Shikimate kinase minibinder: mutation notes

The most distinctive feature of this site is a phenylalanine on a target loop, with a glutamate before it and a glycine after it: a large aromatic ring beside a negative charge. The target is shikimate kinase, the enzyme that phosphorylates shikimate in the pathway leading to aromatic amino acids. The binder is a 70-residue minibinder.

Target sequence: MRVVFIHGPAASGKHTIGTLVAQELGIPLFHNHLAVDAALALFEFGSTGFRRMRAAIWSAAFEQAAASDRSFVFTFHPEASVDPALIDALAAAVRERGGEVVFVELLCSPAAVLQRLDQPSRHRFGKLTDPVLYRSIEDSGGFVFPPLPAPALRVDTEALTPEQSAAAIVAALR

Starting binder sequence: MTLPERILNTRLSILFYPDKVDDQTPIDAAAARARGENPADAPPSPPMERHLRRIDELADRLAALQKAAQ

This is the structural model for those sequences.
């Protein structure tokens, strides 16, 4: 079994690309918001309870999927609330059960992220399109994260459409 | 958590909502088309309204935390 581990910044198209890859490969999408939303039902974002519950859900998913020979697509946004050691532990748990974790890096420059967040289609939602908020998180180190494991593929999401990005990922996996 | 940690975590929580809005937008658009409506003119779905309310709540929390830090 394989975990297709897609990571990238906000507005990089992780969910759209992950959905297309999952559809083309005939495997489920387990995006990081599933665990985040479950943890938020009980705990404030970034609290000890939130981090522990998110870690427990991710660990159970990776372990049980690998034990059941179930491949899936996972999406991840590197940010300060996640312990980097958790990513290594998830990968180790899959490998210990005879699986593989294939890392895919989505490239999107900070300028492109800010431009995508400020698109007119988002202006009707107001506060979501605040580039000052994005920069304040960046200046606070909220996006600082150690390098993830060497990716099998880096995808330039500024040069490729979501469909082209998904096609490139599927081609690299075959 | 410390006050700086609460501020950062609140900022991060707000930033996840662009992704949630992006995930919901095509669902709402497909539903509007199925009703024979223009997606640009359709009102937000109940899930989209919940996201927008949560963003407002988090923005108010952030403002209060920043004031407390002065």

Everything reported here, structures and outcomes alike, was computed by models; nothing was measured at the bench.

The phenylalanine is target F45, between E44 and G46. In the starting model, the binder's first helix lay against it through N9, L12, S13 and F16. Further along the site, binder R11, I14 and L15 met a largely greasy patch containing target L133, I137 and F143. Charged pairs surrounded these contacts: binder R6 with target E44, K20 with D37, and D22 with R122. The binder's second helix added M48 and L52 against target F125. Each trial below was compared with the baseline, the best design at that point, and a mutation was carried forward only if it was predicted to bind better.

Trial 1. R6K was predicted to render the binder neither more nor less potent at binding the target. R6, near the start of the binder's first helix, formed a salt bridge with target E44. K6 kept the positive charge but showed no lasting contact with the target. The lost pair probably contributed little to the predicted binding. The starting design remained the baseline.

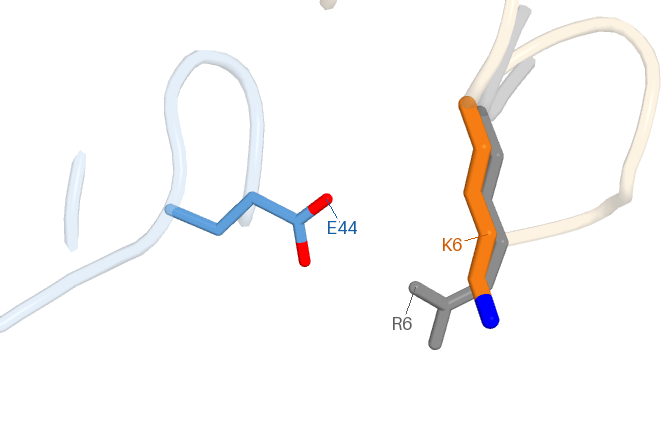
Close-up of R6K near target E44, with the old side chain in gray, the new one in orange and the target residue in blue. Only one of the repeated predictions is pictured each time, with dashes for its possible hydrogen bonds; a bond that most other predictions lack is treated as absent in the text.

Trial 2. R11K: predicted binding held steady versus the baseline. Binder R11 lay along target L133, S136 and I137. K11 touched the same three residues and added a hydrogen bond to S136, while binder L12 gained contact with target E79. Both side chains are long and positively charged, which may be why the exchange was neutral. R11 stayed.

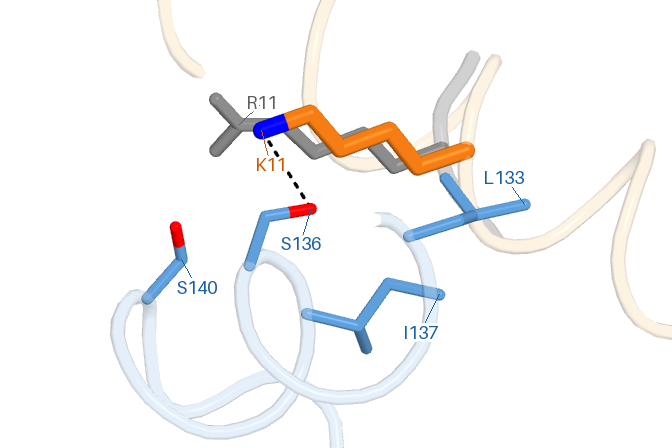
Close-up of R11K beside target L133, S136, I137 and S140.

Trial 3. Of the baseline and the L12M variant, neither was predicted to be the better binder of the target. L12, in the middle of the first helix, sat against target F45 and I137. M12 kept both and also reached E79, G142 and F143, but binder M48 lost its contact with target F125. Leucine and methionine are both greasy and similar in bulk, a likely reason for the tie. L12 was retained.

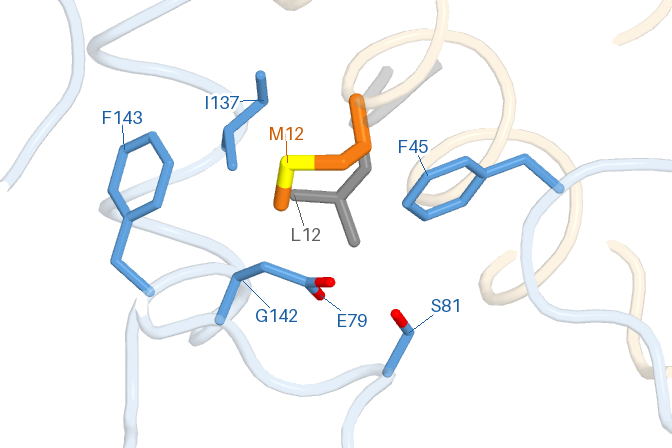
Close-up of L12M with target F45, E79, S81, I137, G142 and F143.

Trial 4. The predicted affinity of the binder for the target following N9D, with the baseline as reference, decreased. N9 had rested on target F45 and G46. For D9 the model gave no placement reliable enough to read contacts from, so the contacts cannot explain the result. One possible reason is the new negative charge, close to a loop that already carries E44. N9 stayed in the baseline.

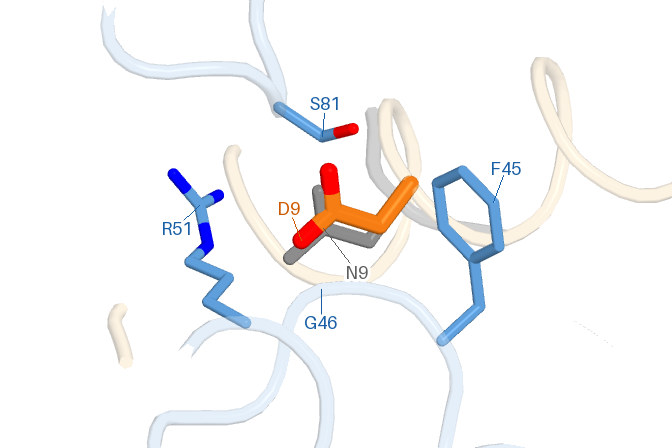
Close-up of N9D with target F45, G46, R51 and S81.

Trial 5. Consider N9W. Relative to the baseline, the predicted affinity of this binder for the target was raised. N9 touched only target F45 and G46; W9 covered both and extended to A80 and S81, although binder F16 lost its contact with target H33. The large aromatic side chain probably helped by covering more of the surface around F45. N9W was carried forward, making the new baseline.

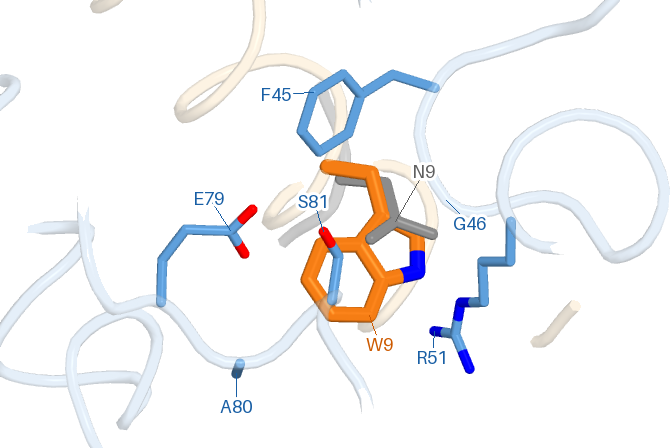
Close-up of N9W with target F45, G46, R51, E79, A80 and S81.

Trial 6. D22F was predicted to weaken binding. D22, near the end of the first helix, formed a salt bridge with target R122. F22 still lay against R122 but could not pair with its charge. Losing that pairing without reaching any other target residue may explain the drop. D22 was kept.

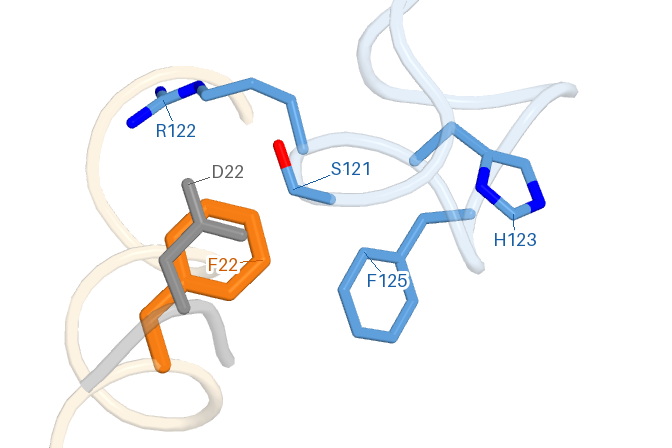
Close-up of D22F with target S121, R122, H123 and F125.

Trial 7. D22Y was predicted to render the binder less potent at binding the target. In place of the D22 salt bridge, Y22 made a hydrogen bond to target R122 and packed against both R122 and F125. Elsewhere, binder F16 lost its contact with target F45. The new contacts apparently did not make up for the lost charge pair, though the change at F16 may also have mattered. The baseline still carried D22.

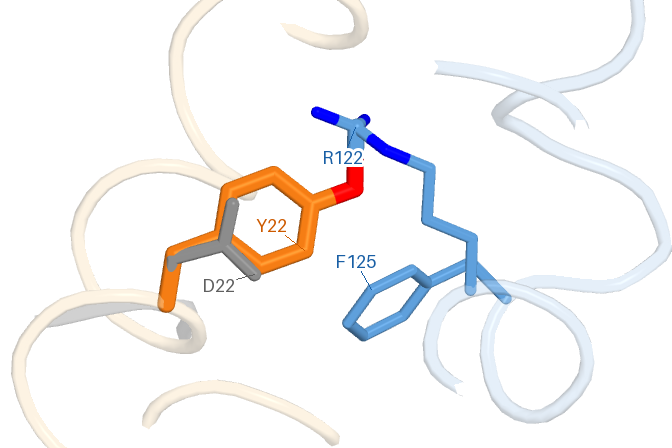
Close-up of D22Y with target R122 and F125.

Trial 8. S13D: predicted binding improved over the baseline. S13, on the first helix, touched target F45, and D13 touched the same residue. With no new partner for the added negative charge, the contacts do not explain the gain. S13D was carried forward, so the baseline became N9W/S13D.

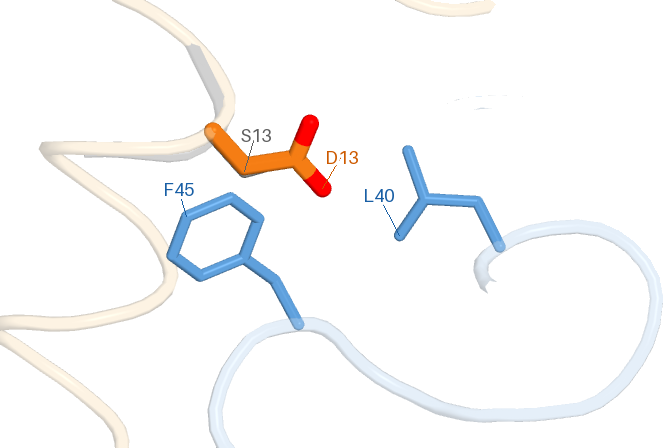
Close-up of S13D with target L40 and F45.

Trial 9. Of the baseline and the D22F variant, now tested alongside W9 and D13, the better predicted binder of the target was the baseline. D22 again held a salt bridge with target R122. F22 gave that up and made only faint contact with target T16 and F125. A large aromatic side chain with so little to rest against probably could not repay the lost pairing. D22 stayed.

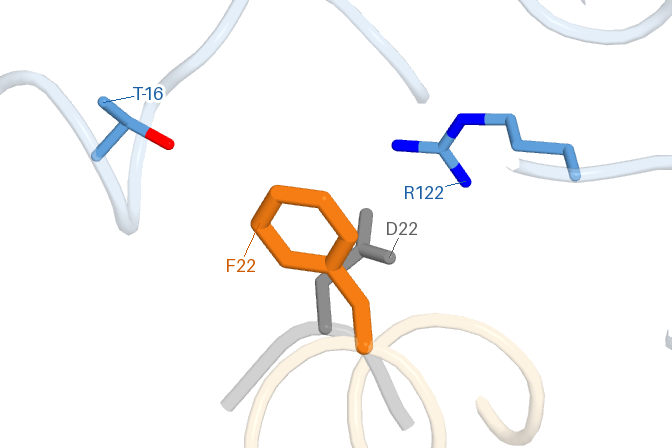
Close-up of D22F with target T16 and R122.

Trial 10. The predicted affinity of the binder for the target following W9N, with the baseline as reference, was maintained. This mutation reversed N9W in the presence of D13. W9 covered target F45, G46, A80 and S81; N9 kept only F45 and G46. The wider reach of tryptophan therefore seemed to matter less here than it had in the starting design. W9 was retained.

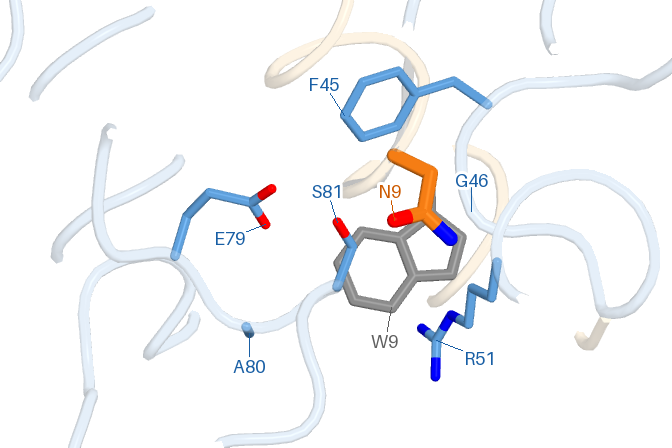
Close-up of W9N with target F45, G46, R51, E79, A80 and S81.

Trial 11. Consider P18H. Relative to the baseline, the predicted affinity of this binder for the target was raised. P18, on the first helix, had packed against target R122 and L128. The H18 side chain instead formed a hydrogen bond to the backbone of L128. The backbones of binder A40 and A42 also gained hydrogen bonds to target R124, while L15 lost Y134, V21 lost F125 and D23 lost a hydrogen bond to H15. The added polar contacts may have outweighed those losses. P18H was carried forward, giving N9W/S13D/P18H.

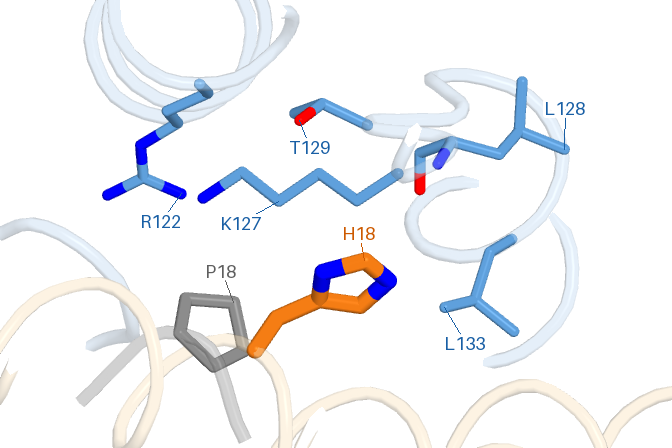
Close-up of P18H with target R122, K127, L128, T129 and L133.

Trial 12. L15M was predicted to have no effect on binding. L15 sat among target A10, L133, I137 and F143. M15 kept I137 and F143, gave up A10 and L133, and reached H77; binder M1 also lost target G46. Another greasy side chain of similar size probably served about as well. L15 stayed.

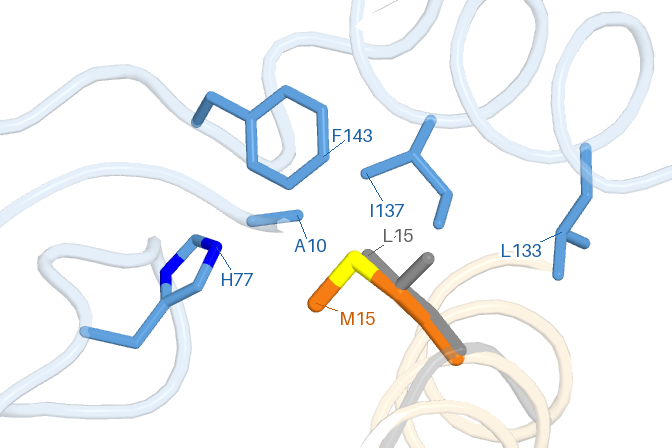
Close-up of L15M with target A10, H77, L133, I137 and F143.

Trial 13. L8S was predicted to render the binder less potent at binding the target. L8, early in the first helix, packed against target I137 and G142. S8 lost both and only grazed S140, and binder M1 lost its contact with G46. Serine is small and polar, so it probably left the greasy surface at I137 poorly covered. L8 was kept.

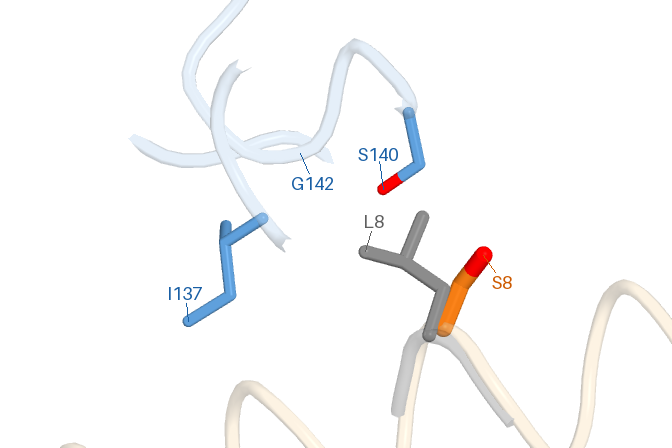
Close-up of L8S with target I137, S140 and G142.

Trial 14. W9N: predicted binding held steady versus the baseline, this time with H18 present. As before, N9 kept target F45 and G46 but gave up A80 and S81. Contact with the first two may be enough at this position once D13 is in place. W9 remained in the baseline.

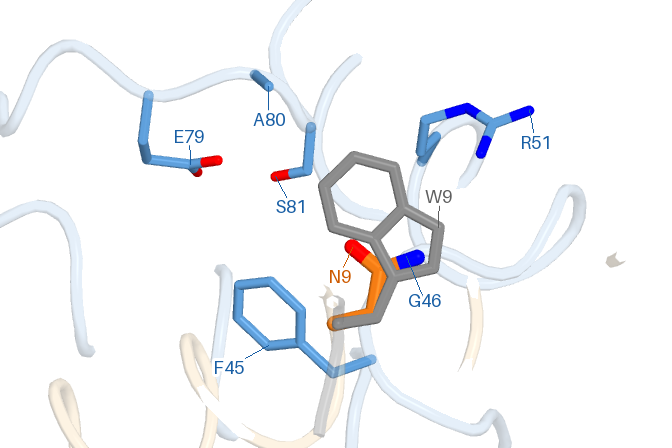
Close-up of W9N with target F45, G46, R51, E79, A80 and S81.

Trial 15. Of the baseline and the D22F variant, now tested alongside H18, the better predicted binder of the target was the variant. D22 had packed against target R122 and formed a salt bridge with it. F22 turned to A11 and R116 instead. Binder L15 also gained Y134, H18 gained T129 and D19 gained A10. P18H was the only difference between this baseline and the one in trial 9, so the benefit of F22 appears to depend on H18, perhaps because the ring now had a better surface to rest on. D22F was carried forward, giving N9W/S13D/P18H/D22F.

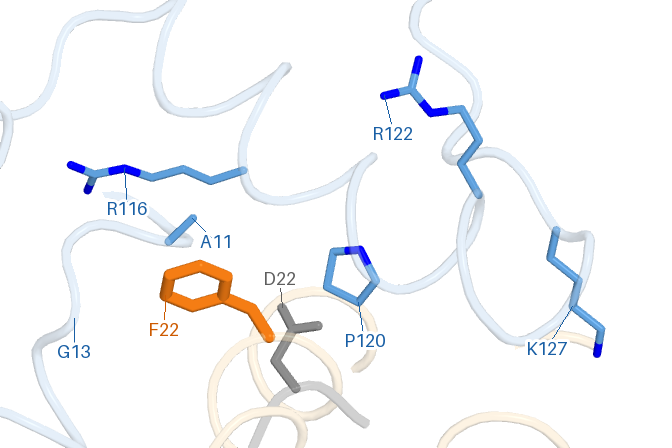
Close-up of D22F with target A11, G13, R116, P120, R122 and K127.

Trial 16. The predicted affinity of the binder for the target following A42L, with the baseline as reference, was maintained. A42 lies in the loop between the binder's helices, and its backbone formed a hydrogen bond to target R124. L42 made the same bond. Because the backbone makes this contact, the larger side chain probably had little influence on it. A42 stayed.

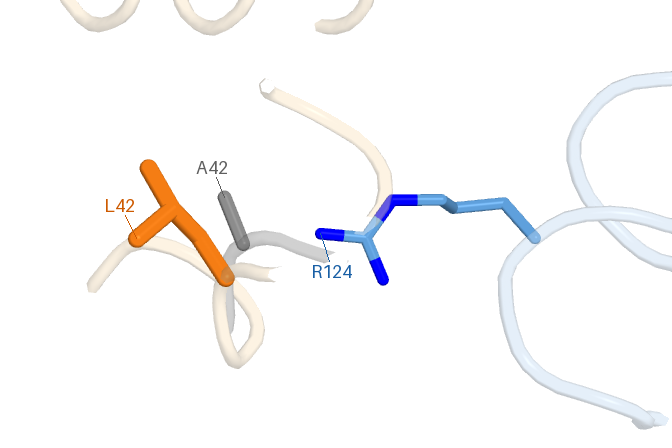
Close-up of A42L with target R124.

Trial 17. Consider D56N. Relative to the baseline, the predicted affinity of this binder for the target was neither raised nor lowered. D56, on the second helix, formed a salt bridge with target K127. N56 has no charge and held no stable contact with the target. The pair probably added little to the predicted binding. D56 was retained.

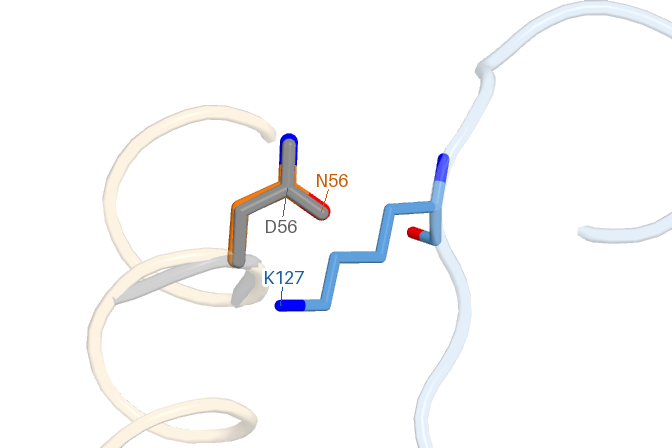
Close-up of D56N with target K127.

Trial 18. F16Y was predicted to have no effect on binding. F16 packed against target H33, F45, H77 and E79. Y16 kept H33, moved to V36 and L40, and made a hydrogen bond to D37. Binder L12 gained E79 and Y17 gained L40, while M1 lost G46 and L8 lost S140. The new polar contact may have offset the lost contact with F45. F16 stayed.

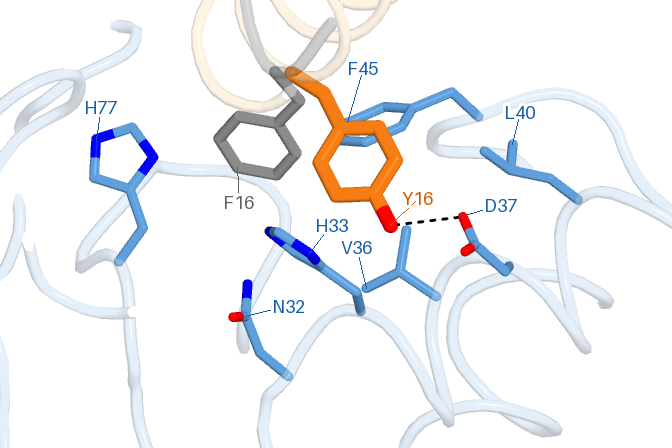
Close-up of F16Y with target N32, H33, V36, D37, L40, F45 and H77.

The best design overall was therefore N9W/S13D/P18H/D22F, predicted to bind far better than the starting design.

Final binder sequence: MTLPERILWTRLDILFYHDKVFDQTPIDAAAARARGENPADAPPSPPMERHLRRIDELADRLAALQKAAQ

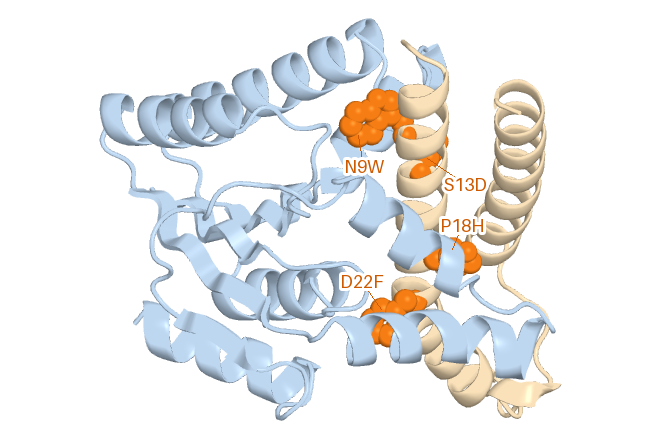
The whole final complex, with the target in pale blue, the binder in pale orange and the side chains that differ from the start as orange spheres.

What this target wants from a binder, as far as the predictions go, is a helix with a greasy face and selected polar contacts at its edges. Around target I137, they favor leucine over serine at binder position 8, and accept leucine or methionine at 12 and 15. At position 11, either long, positively charged side chain serves.

Near target F45, tryptophan at position 9 helped the starting design, but asparagine matched it once D13 was present. Aspartate at 9 is best avoided. Aspartate at 13 was favored over serine for reasons the contacts do not show. Position 16 accepts phenylalanine or tyrosine.

Positions 18 and 22 are best considered together. Histidine was favored over proline at 18. Phenylalanine at 22 was favored only with H18 present; before that, the predictions preferred aspartate, which paired with target R122. Tyrosine at 22 also fell short, but was never tried with H18.

Not every charged pair is worth protecting: losing the pairs from R6 to target E44 and from D56 to target K127 brought no predicted cost. The final model also pairs binder D19 with target K14 and K20 with D37, but neither binder residue was mutated, so their importance remains open.